The binder covered a patch on a putative uroporphyrin-III C-methyltransferase from Pseudomonadota, formed by two helical stretches and nearby loops. One stretch offered tryptophan, proline and valine side chains among polar neighbors, while the other included aspartate, serine and lysine.

Target sequence: MAVSANRIVLQRIYDVHPPYKTNTFMVDRLWPRGISKTRLDGVVWLKEVAPENELRQWFHQCLNWPEFVVRYQTQLNSSNAWQPLLEVLKQHPITLLYGSRDTEQNHAMVLRDFLLSKLD

Starting binder, a nanobody (VHH): DVQLVESGGGLVHPGGSLRLSCAASGRTSGIYIMGWFRQAPGKDREFVAAILWSNGKTYYADSVQGRFTISRDNDKNSVYLQMNSLKPEDTAVYYCAAIVSYSRYSRGGGLLYWGRGTQVTVSS

The two are predicted to dock like this:
Amino acid sequence: MAVSANRIVLQRIYDVHPPYKTNTFMVDRLWPRGISKTRLDGVVWLKEVAPENELRQWFHQCLNWPEFVVRYQTQLNSSNAWQPLLEVLKQHPITLLYGSRDTEQNHAMVLRDFLLSKLD
Amino acid sequence: DVQLVESGGGLVHPGGSLRLSCAASGRTSGIYIMGWFRQAPGKDREFVAAILWSNGKTYYADSVQGRFTISRDNDKNSVYLQMNSLKPEDTAVYYCAAIVSYSRYSRGGGLLYWGRGTQVTVSS
């Protein structure tokens, strides 16, 4: 069984529907457009782990992925907003929901790798 | 872990050229991104250039586009920054940065590592 691959699952919020597994978190800073509150019943919104508005808006304009990765990791290292999520992860697998259409270059992938690094 | 060692800094006149090198050692099999940031006195560290290891795509800050060229040597886990047409505004400590995947399952990120920096001074 691939333990690391199963510890954190990333799902795009627009591609999934309830019911959600226990320990499912939405990690965007803004509420996803067109998504009702009842559609996300049972999902915990952790907007403080998401990129700050300035970083998010800057990346949307520039699309400089390497700079984004470095800047977002710097934000994560300078705060403890992710700590409650890590405490859950120590005992249970988690699911992170994100809104971005880019399934390969999005902040949730950076957050996942950051959290996995903290388990060791 | 991963260590980054920069070299090639120095003092140069405006219009001159320098070539910076950065070699990664240690647990380097997962290099995802390598690049350069710089920090001038009294300013925040700013992005200069980077290369995405999977496909070699390069990224540059607007302020250095056309003057600086980033390149890599995969076999030596090294990146290079060729700096041409240097200006006094390019004076800074240049830091090598790397994002190295922590595990084989980390395909979109990794951990950030910094070098100790190398000084570049452009002055008459």

Residues are numbered sequentially along each chain, not by an antibody scheme. All structures were computed rather than measured, and each reported effect reflects how a predicted interface was rated.

At the start, the nanobody's framework and its three binding loops, CDR1, CDR2 and CDR3, surrounded the target's Asn64 to Gln73, and CDR3 also reached the target's Asp113 and Ser117. Each trial altered the best design so far, the incumbent, and its changes were carried forward only if they improved on it.

## Trial 1: I33L, I99L, G108A

Combining I33L in CDR1 with I99L and G108A in CDR3 was predicted to weaken binding greatly. The binder's Leu33 kept contact with the target's Pro66 but lost Val69, which the binder's Leu99 still touched. Ala108 gained contacts with the target's Met109, Val110 and Asp113, while the binder's Leu112 lost its backbone hydrogen bond to the target's Gln73. The losses may have outweighed the gains, although no single change could be blamed.

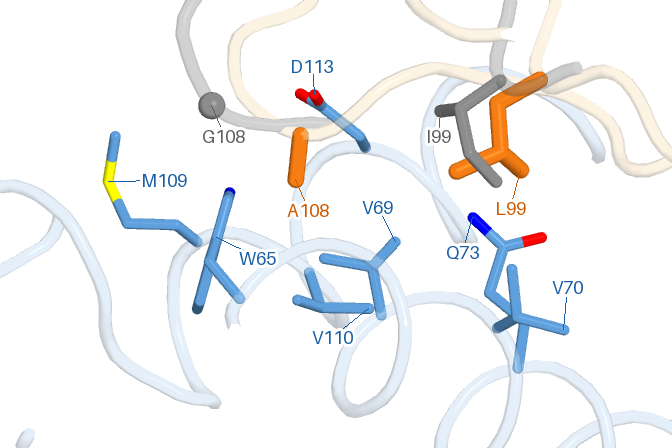
G108A and I99L near target Val69, Met109, Val110 and Asp113, with old side chains gray, new ones orange and target residues blue. Dashes in these pictures mark polar contacts in a single prediction; the text counts only contacts that most of the models share.

## Trial 2: Y59W

With Y59W in CDR2, the modelled interaction was essentially unchanged, and tyrosine was retained. Tryptophan lay against the target's Asn64 and Pro66 as tyrosine had, suggesting that either aromatic ring could cover this spot. The binder's Gly109 lost its backbone hydrogen bond to the target's Asp113 without evident net cost.

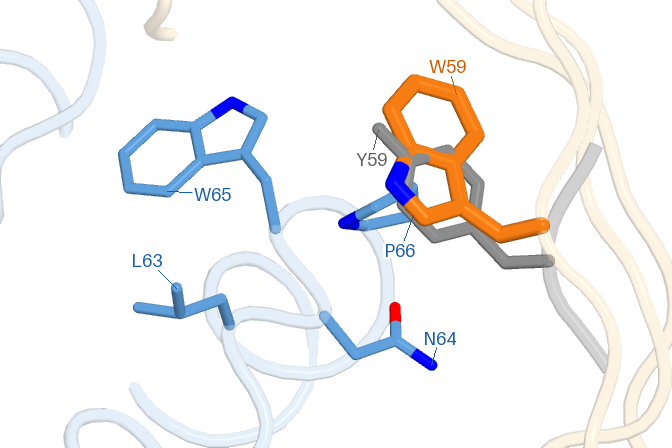
Y59W beside target Asn64 and Pro66.

## Trial 3: I33V

The CDR1 change I33V was computed to be unfavorable. Isoleucine had spanned the target's Pro66 and Val69, whereas valine, one carbon smaller, reached only Pro66. The lost hydrophobic contact probably explained the decline, despite new packing between the binder's Tyr32 and the target's Trp65.

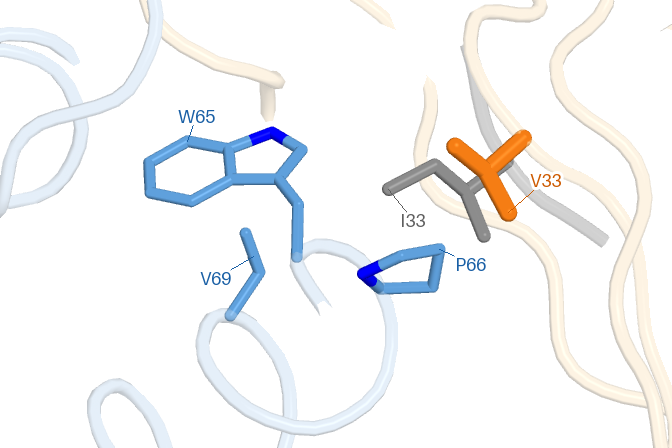
I33V with target Trp65, Pro66 and Val69.

## Trial 4: A50L

A50L in CDR2 made the modelled interaction much weaker. Alanine had rested its methyl group on the target's Pro66, and the variant could not be placed reliably on the target. Leucine may have been too bulky for the space.

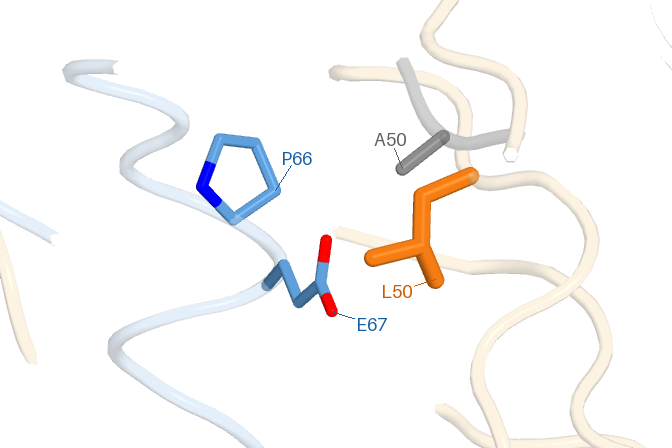
A50L near target Pro66 and Glu67.

## Trial 5: Y59S

Y59S was computed to be strongly unfavorable. No dependable binding arrangement emerged, so the new contacts were unknown. Since tryptophan had been tolerated here, serine probably lacked the broad surface needed to cover the target's Asn64 and Pro66; aromatic faces commonly stack well on proline rings.

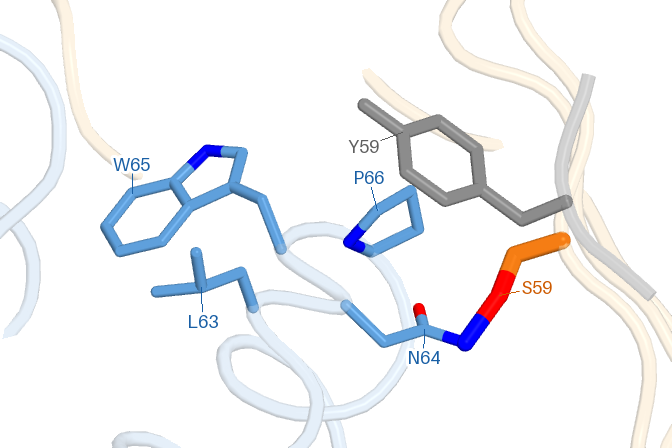
Y59S alongside target Leu63 through Pro66.

## Trial 6: I33L, I99L, L112D

Together, I33L, I99L and L112D were predicted to weaken binding severely, and the binder's placement became uncertain. The original side chains had covered the target's Pro66, Val69, Val70 and Gln73. Burying a charged aspartate from CDR3 there would plausibly be costly, but the other two changes had also appeared in the unfavorable first trial.

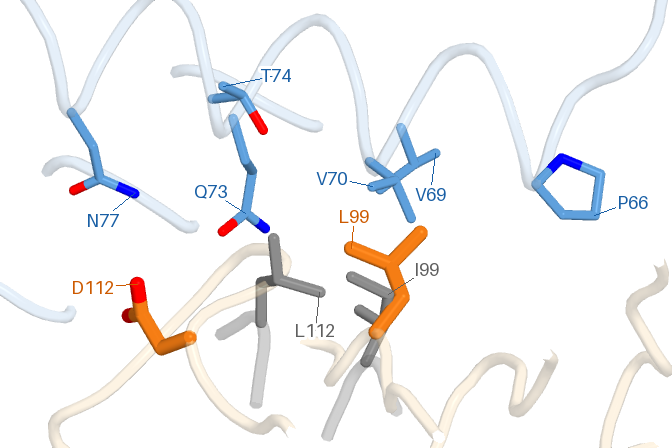
L112D and I99L, with the variant laid onto the earlier pose, near target Val69, Val70 and Gln73.

## Trial 7: L52R, Y102S, Y105R

L52R in CDR2, with Y102S and Y105R in CDR3, was predicted to strengthen binding, and this design became the incumbent. The binder shifted, and its Arg52 hydrogen-bonded to the target's Gln105, where leucine had lacked a steady partner. The binder's Tyr102 had leaned on the target's Ser117; serine instead hydrogen-bonded to the target's Arg112 and Asp113. Binder position 105 gave up its contact with the target's Ala5. A small polar residue at binder position 102 may have suited the charged surface, but the contributions were not separated.

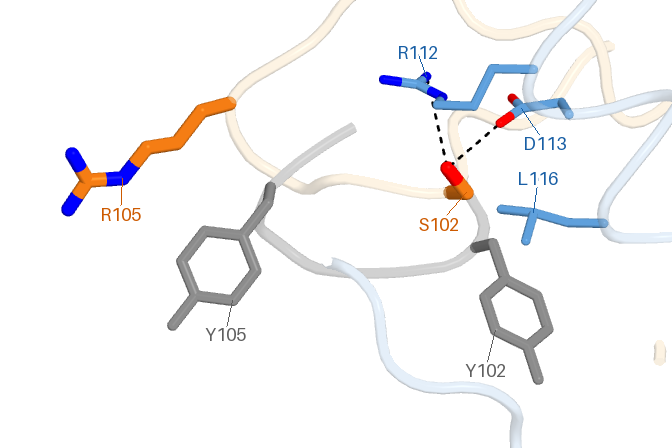
Y102S and Y105R, with the old binder laid onto the new pose, near target Arg112, Asp113 and Leu116.

## Trial 8: Y59N, I99V, S101L

The modelled interaction got far weaker with Y59N, I99V and S101L, and no trustworthy complex was obtained. The changes removed the aromatic ring over the target's Asn64 and Pro66, shortened a side chain touching its Pro66 and Val69, and put a hydrophobic group near its Asp113. Given the Y59S result, losing the ring was a likely contributor.

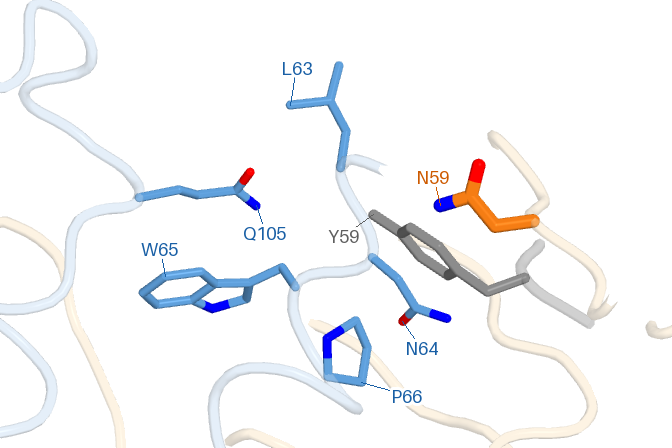
Y59N near target Asn64, Pro66 and Gln105.

## Trial 9: G109P

G109P in CDR3 was computed to be unfavorable. Glycine had only grazed the target, while proline settled against its Val69, Met109 and Val110. However, hydrogen bonds from the binder's Ser102 and Gly108 to the target's Asp113 and Glu104, respectively, disappeared as other contacts formed. Proline restricts the backbone, so the added packing may have come at the price of a less suitable loop shape.

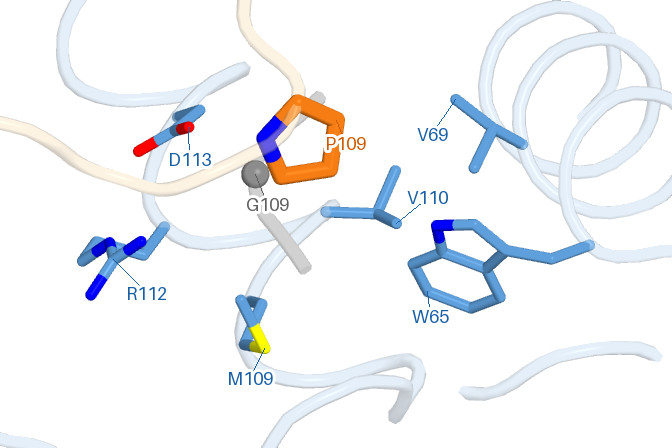
G109P among target Val69, Met109, Val110 and Asp113.

## Trial 10: S101R, S102A, G109R

The CDR3 changes S101R, S102A and G109R were predicted to weaken binding. In a shifted pose, the binder's Arg101 formed a salt bridge with the target's Asp113 but also approached its positively charged Arg112. The binder's Ala102 traded serine's hydrogen bonds for packing against the target's Asp113 and Leu116, and its Arg109 hardly engaged. Charge repulsion and lost hydrogen bonds may have outweighed the salt bridge.

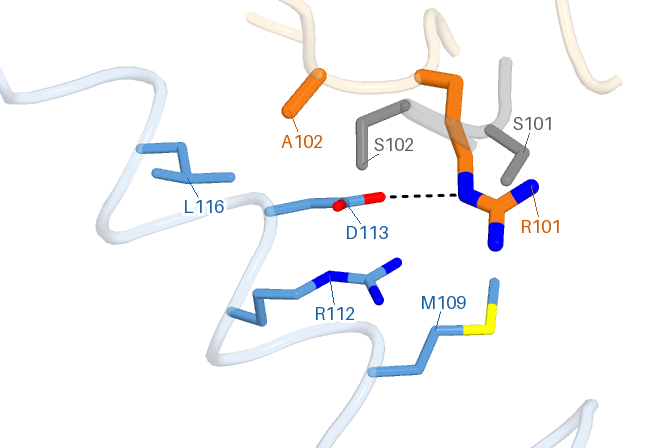
S102A and S101R beside target Arg112, Asp113 and Leu116.

## Trial 11: G110E

After G110E in CDR3, the modelled interaction was much weaker. The glycine backbone had hydrogen-bonded to the target's Gln73 and Asp113; with glutamate, the binder moved and this position had no consistent contact. The site probably accommodated a large side chain poorly, and repulsion from the target's Asp113 may have added to the cost.

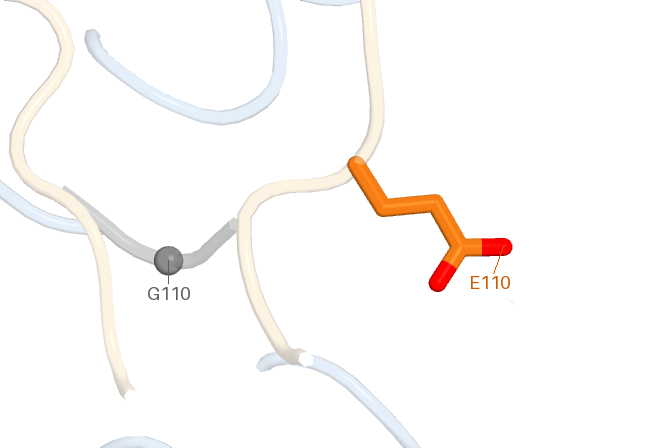
G110E, with the old binder laid onto the new pose and no target residue close enough to draw.

## Trial 12: I33H

I33H was computed to be about neutral, so isoleucine stayed. In this incumbent it touched only the target's Pro66, whereas histidine touched Trp65 as well. The binder's Arg52 exchanged its hydrogen bond to the target's Gln105 for a salt bridge with Glu104, and the binder's Tyr32 also switched hydrogen-bond partners. Gains and losses apparently balanced.

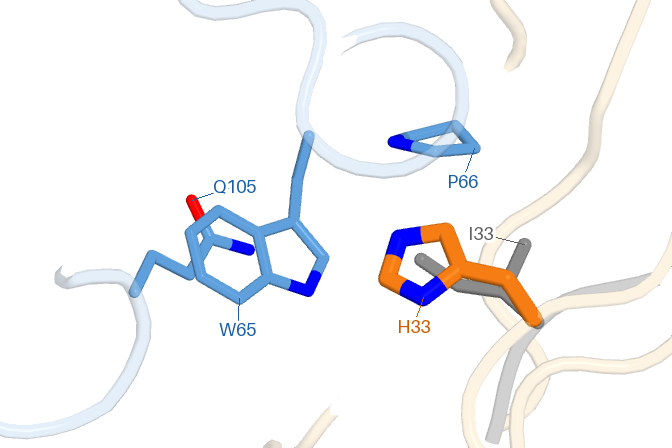
I33H with target Trp65, Pro66 and Gln105.

## Trial 13: I33Y, G110Q, L112N

I33Y, G110Q and L112N were jointly predicted to weaken binding sharply. Each new side chain found a hydrogen bond, to the target's Gln105, Trp65 and Gln73, respectively. Yet the binder shifted, its position 112 no longer covered the target's Val70, and its Tyr59 left the target's Pro66. The new polar contacts seemed a poor substitute for that packing.

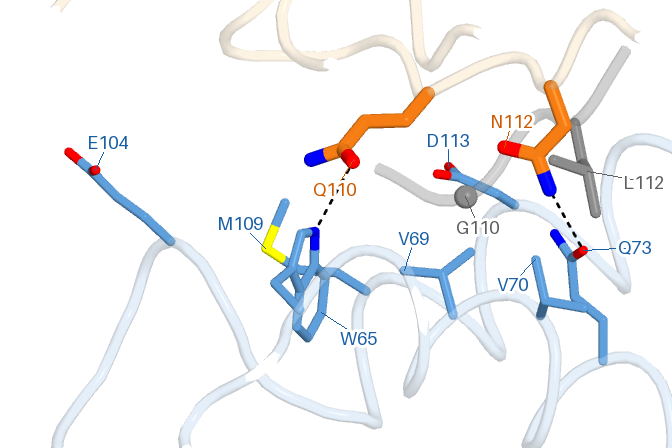
G110Q and L112N near target Trp65, Val70, Gln73 and Asp113.

## Trial 14: Y59N, G108D, G109S

The set Y59N, G108D and G109S was computed to be highly unfavorable, leaving the binding geometry unresolved. The binder again lost its aromatic ring over the target's Pro66. It also lost two flexible glycines, including Gly108, whose backbone had bonded to that of the target's Glu104. Either loss could have contributed.

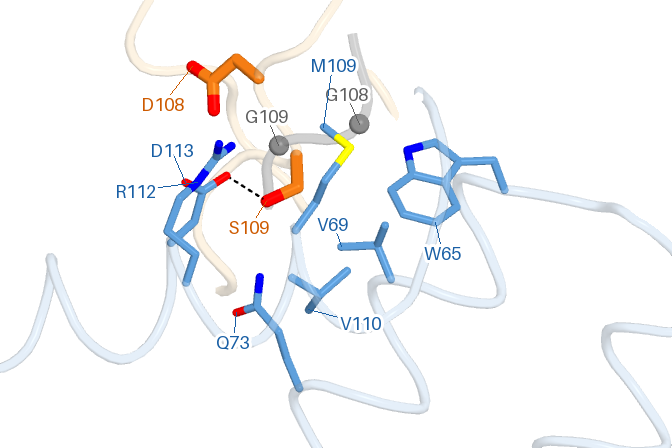
G109S and G108D near target Met109, Val110, Arg112 and Asp113.

## Trial 15: Y59Q, S102N, R107K

Y59Q, S102N and R107K made the modelled interaction weaker. The binder's Gln59 still met the target's Asn64 but missed Pro66, and its Asn102 touched the target's Asp113 without serine's hydrogen bonds. Lysine, like arginine before it, merely brushed the target's Glu104, so the first two changes were the likelier causes.

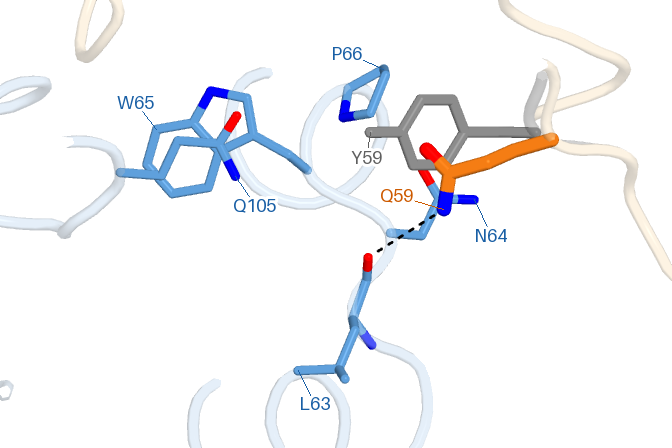
Y59Q beside target Asn64 and Pro66.

## Trial 16: R52L

R52L, restoring the original CDR2 residue, was predicted to strengthen binding and gave a new incumbent. Arginine's hydrogen bond to the target's Gln105 gave way to leucine packing against its Trp65. As the pose shifted, the binder's Ile33 regained the target's Val69, Leu111 regained the target's Ser117, and Leu112 recovered its backbone hydrogen bond to the target's Gln73. A hydrophobic neighbor for the tryptophan may have seated the binder better. The result also implied that the gain in trial 7 had come from Y102S, Y105R or both.

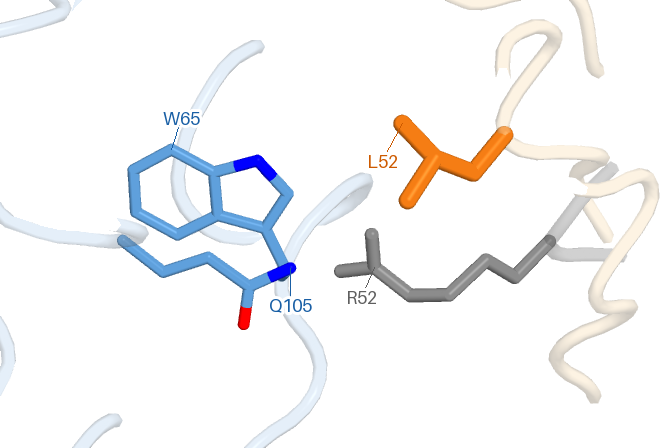
R52L with target Trp65 and Gln105.

## Trial 17: S102H, G108Y, G110N

Introducing S102H, G108Y and G110N into CDR3 was computed to be very unfavorable. The binder's His102 and Tyr108 made little or no contact, while its Asn110 bonded to the target's Asp113 in place of glycine's backbone bond to the target's Gln73. The binder moved, undoing the Ile33 packing and Leu112 hydrogen bond it had just regained. The added bulk may have displaced the loop.

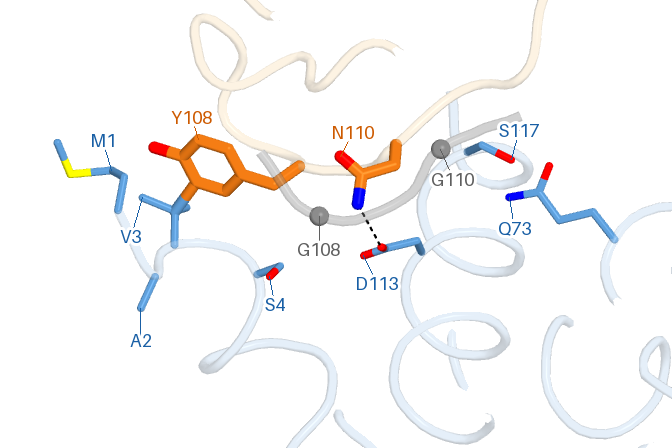
G110N and G108Y near target Gln73, Asp113 and Ser117.

## Trial 18: G110Y

With G110Y alone, the modelled interaction became far weaker. Tyrosine preserved the backbone hydrogen bond to the target's Gln73 and added packing against its Asp113, so the contacts did not explain the result. Every replacement at this position had accompanied a large decline, suggesting that the loop depended on glycine's small size or backbone freedom.

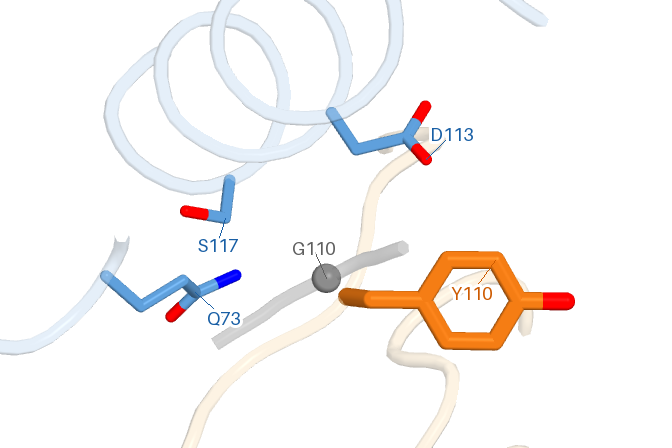
G110Y beside target Gln73, Asp113 and Ser117.

## The resulting design

The best design was the incumbent from trial 16: DVQLVESGGGLVHPGGSLRLSCAASGRTSGIYIMGWFRQAPGKDREFVAAILWSNGKTYYADSVQGRFTISRDNDKNSVYLQMNSLKPEDTAVYYCAAIVSSSRRSRGGGLLYWGRGTQVTVSS

It differed from the start only by Y102S and Y105R, yet was predicted to bind much more strongly, with a confidently modelled interface. Neither new residue held a firm target contact in the end. Replacing one or both tyrosines may instead have let CDR3 settle better, since its Ile99 and Leu111 now covered more of the target.

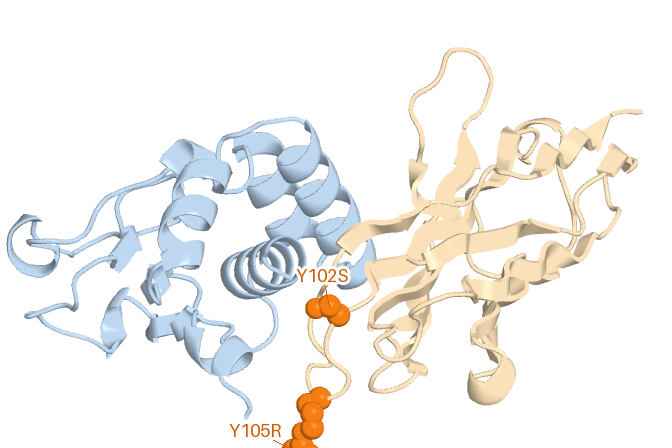
The whole final complex, with the target pale blue, the binder pale orange and the side chains from Y102S and Y105R as orange spheres.

The predictions favored hydrophobic and aromatic cover for the target's Trp65, Pro66, Val69 and Val70. On the binder, this meant an aromatic ring at 59, a small alanine at 50, leucine over arginine at 52, and isoleucine over valine at 33, where histidine was also tolerated. The binder's Ile99 and Leu112, never changed alone, completed this cover with its unaltered Tyr32, Phe37, Phe47 and Trp114.

In CDR3, the predictions favored glycines at 109 and 110, with backbone hydrogen bonds to the target's Asp113 and Gln73, and Leu111 lying across the target's Phe114, Ser117 and Lys118. They also preferred serine and arginine to the pair of tyrosines at binder positions 102 and 105. They argued against crowding binder position 50, removing the ring at 59, stiffening or enlarging those glycines, and giving up hydrophobic packing for extra polar contacts.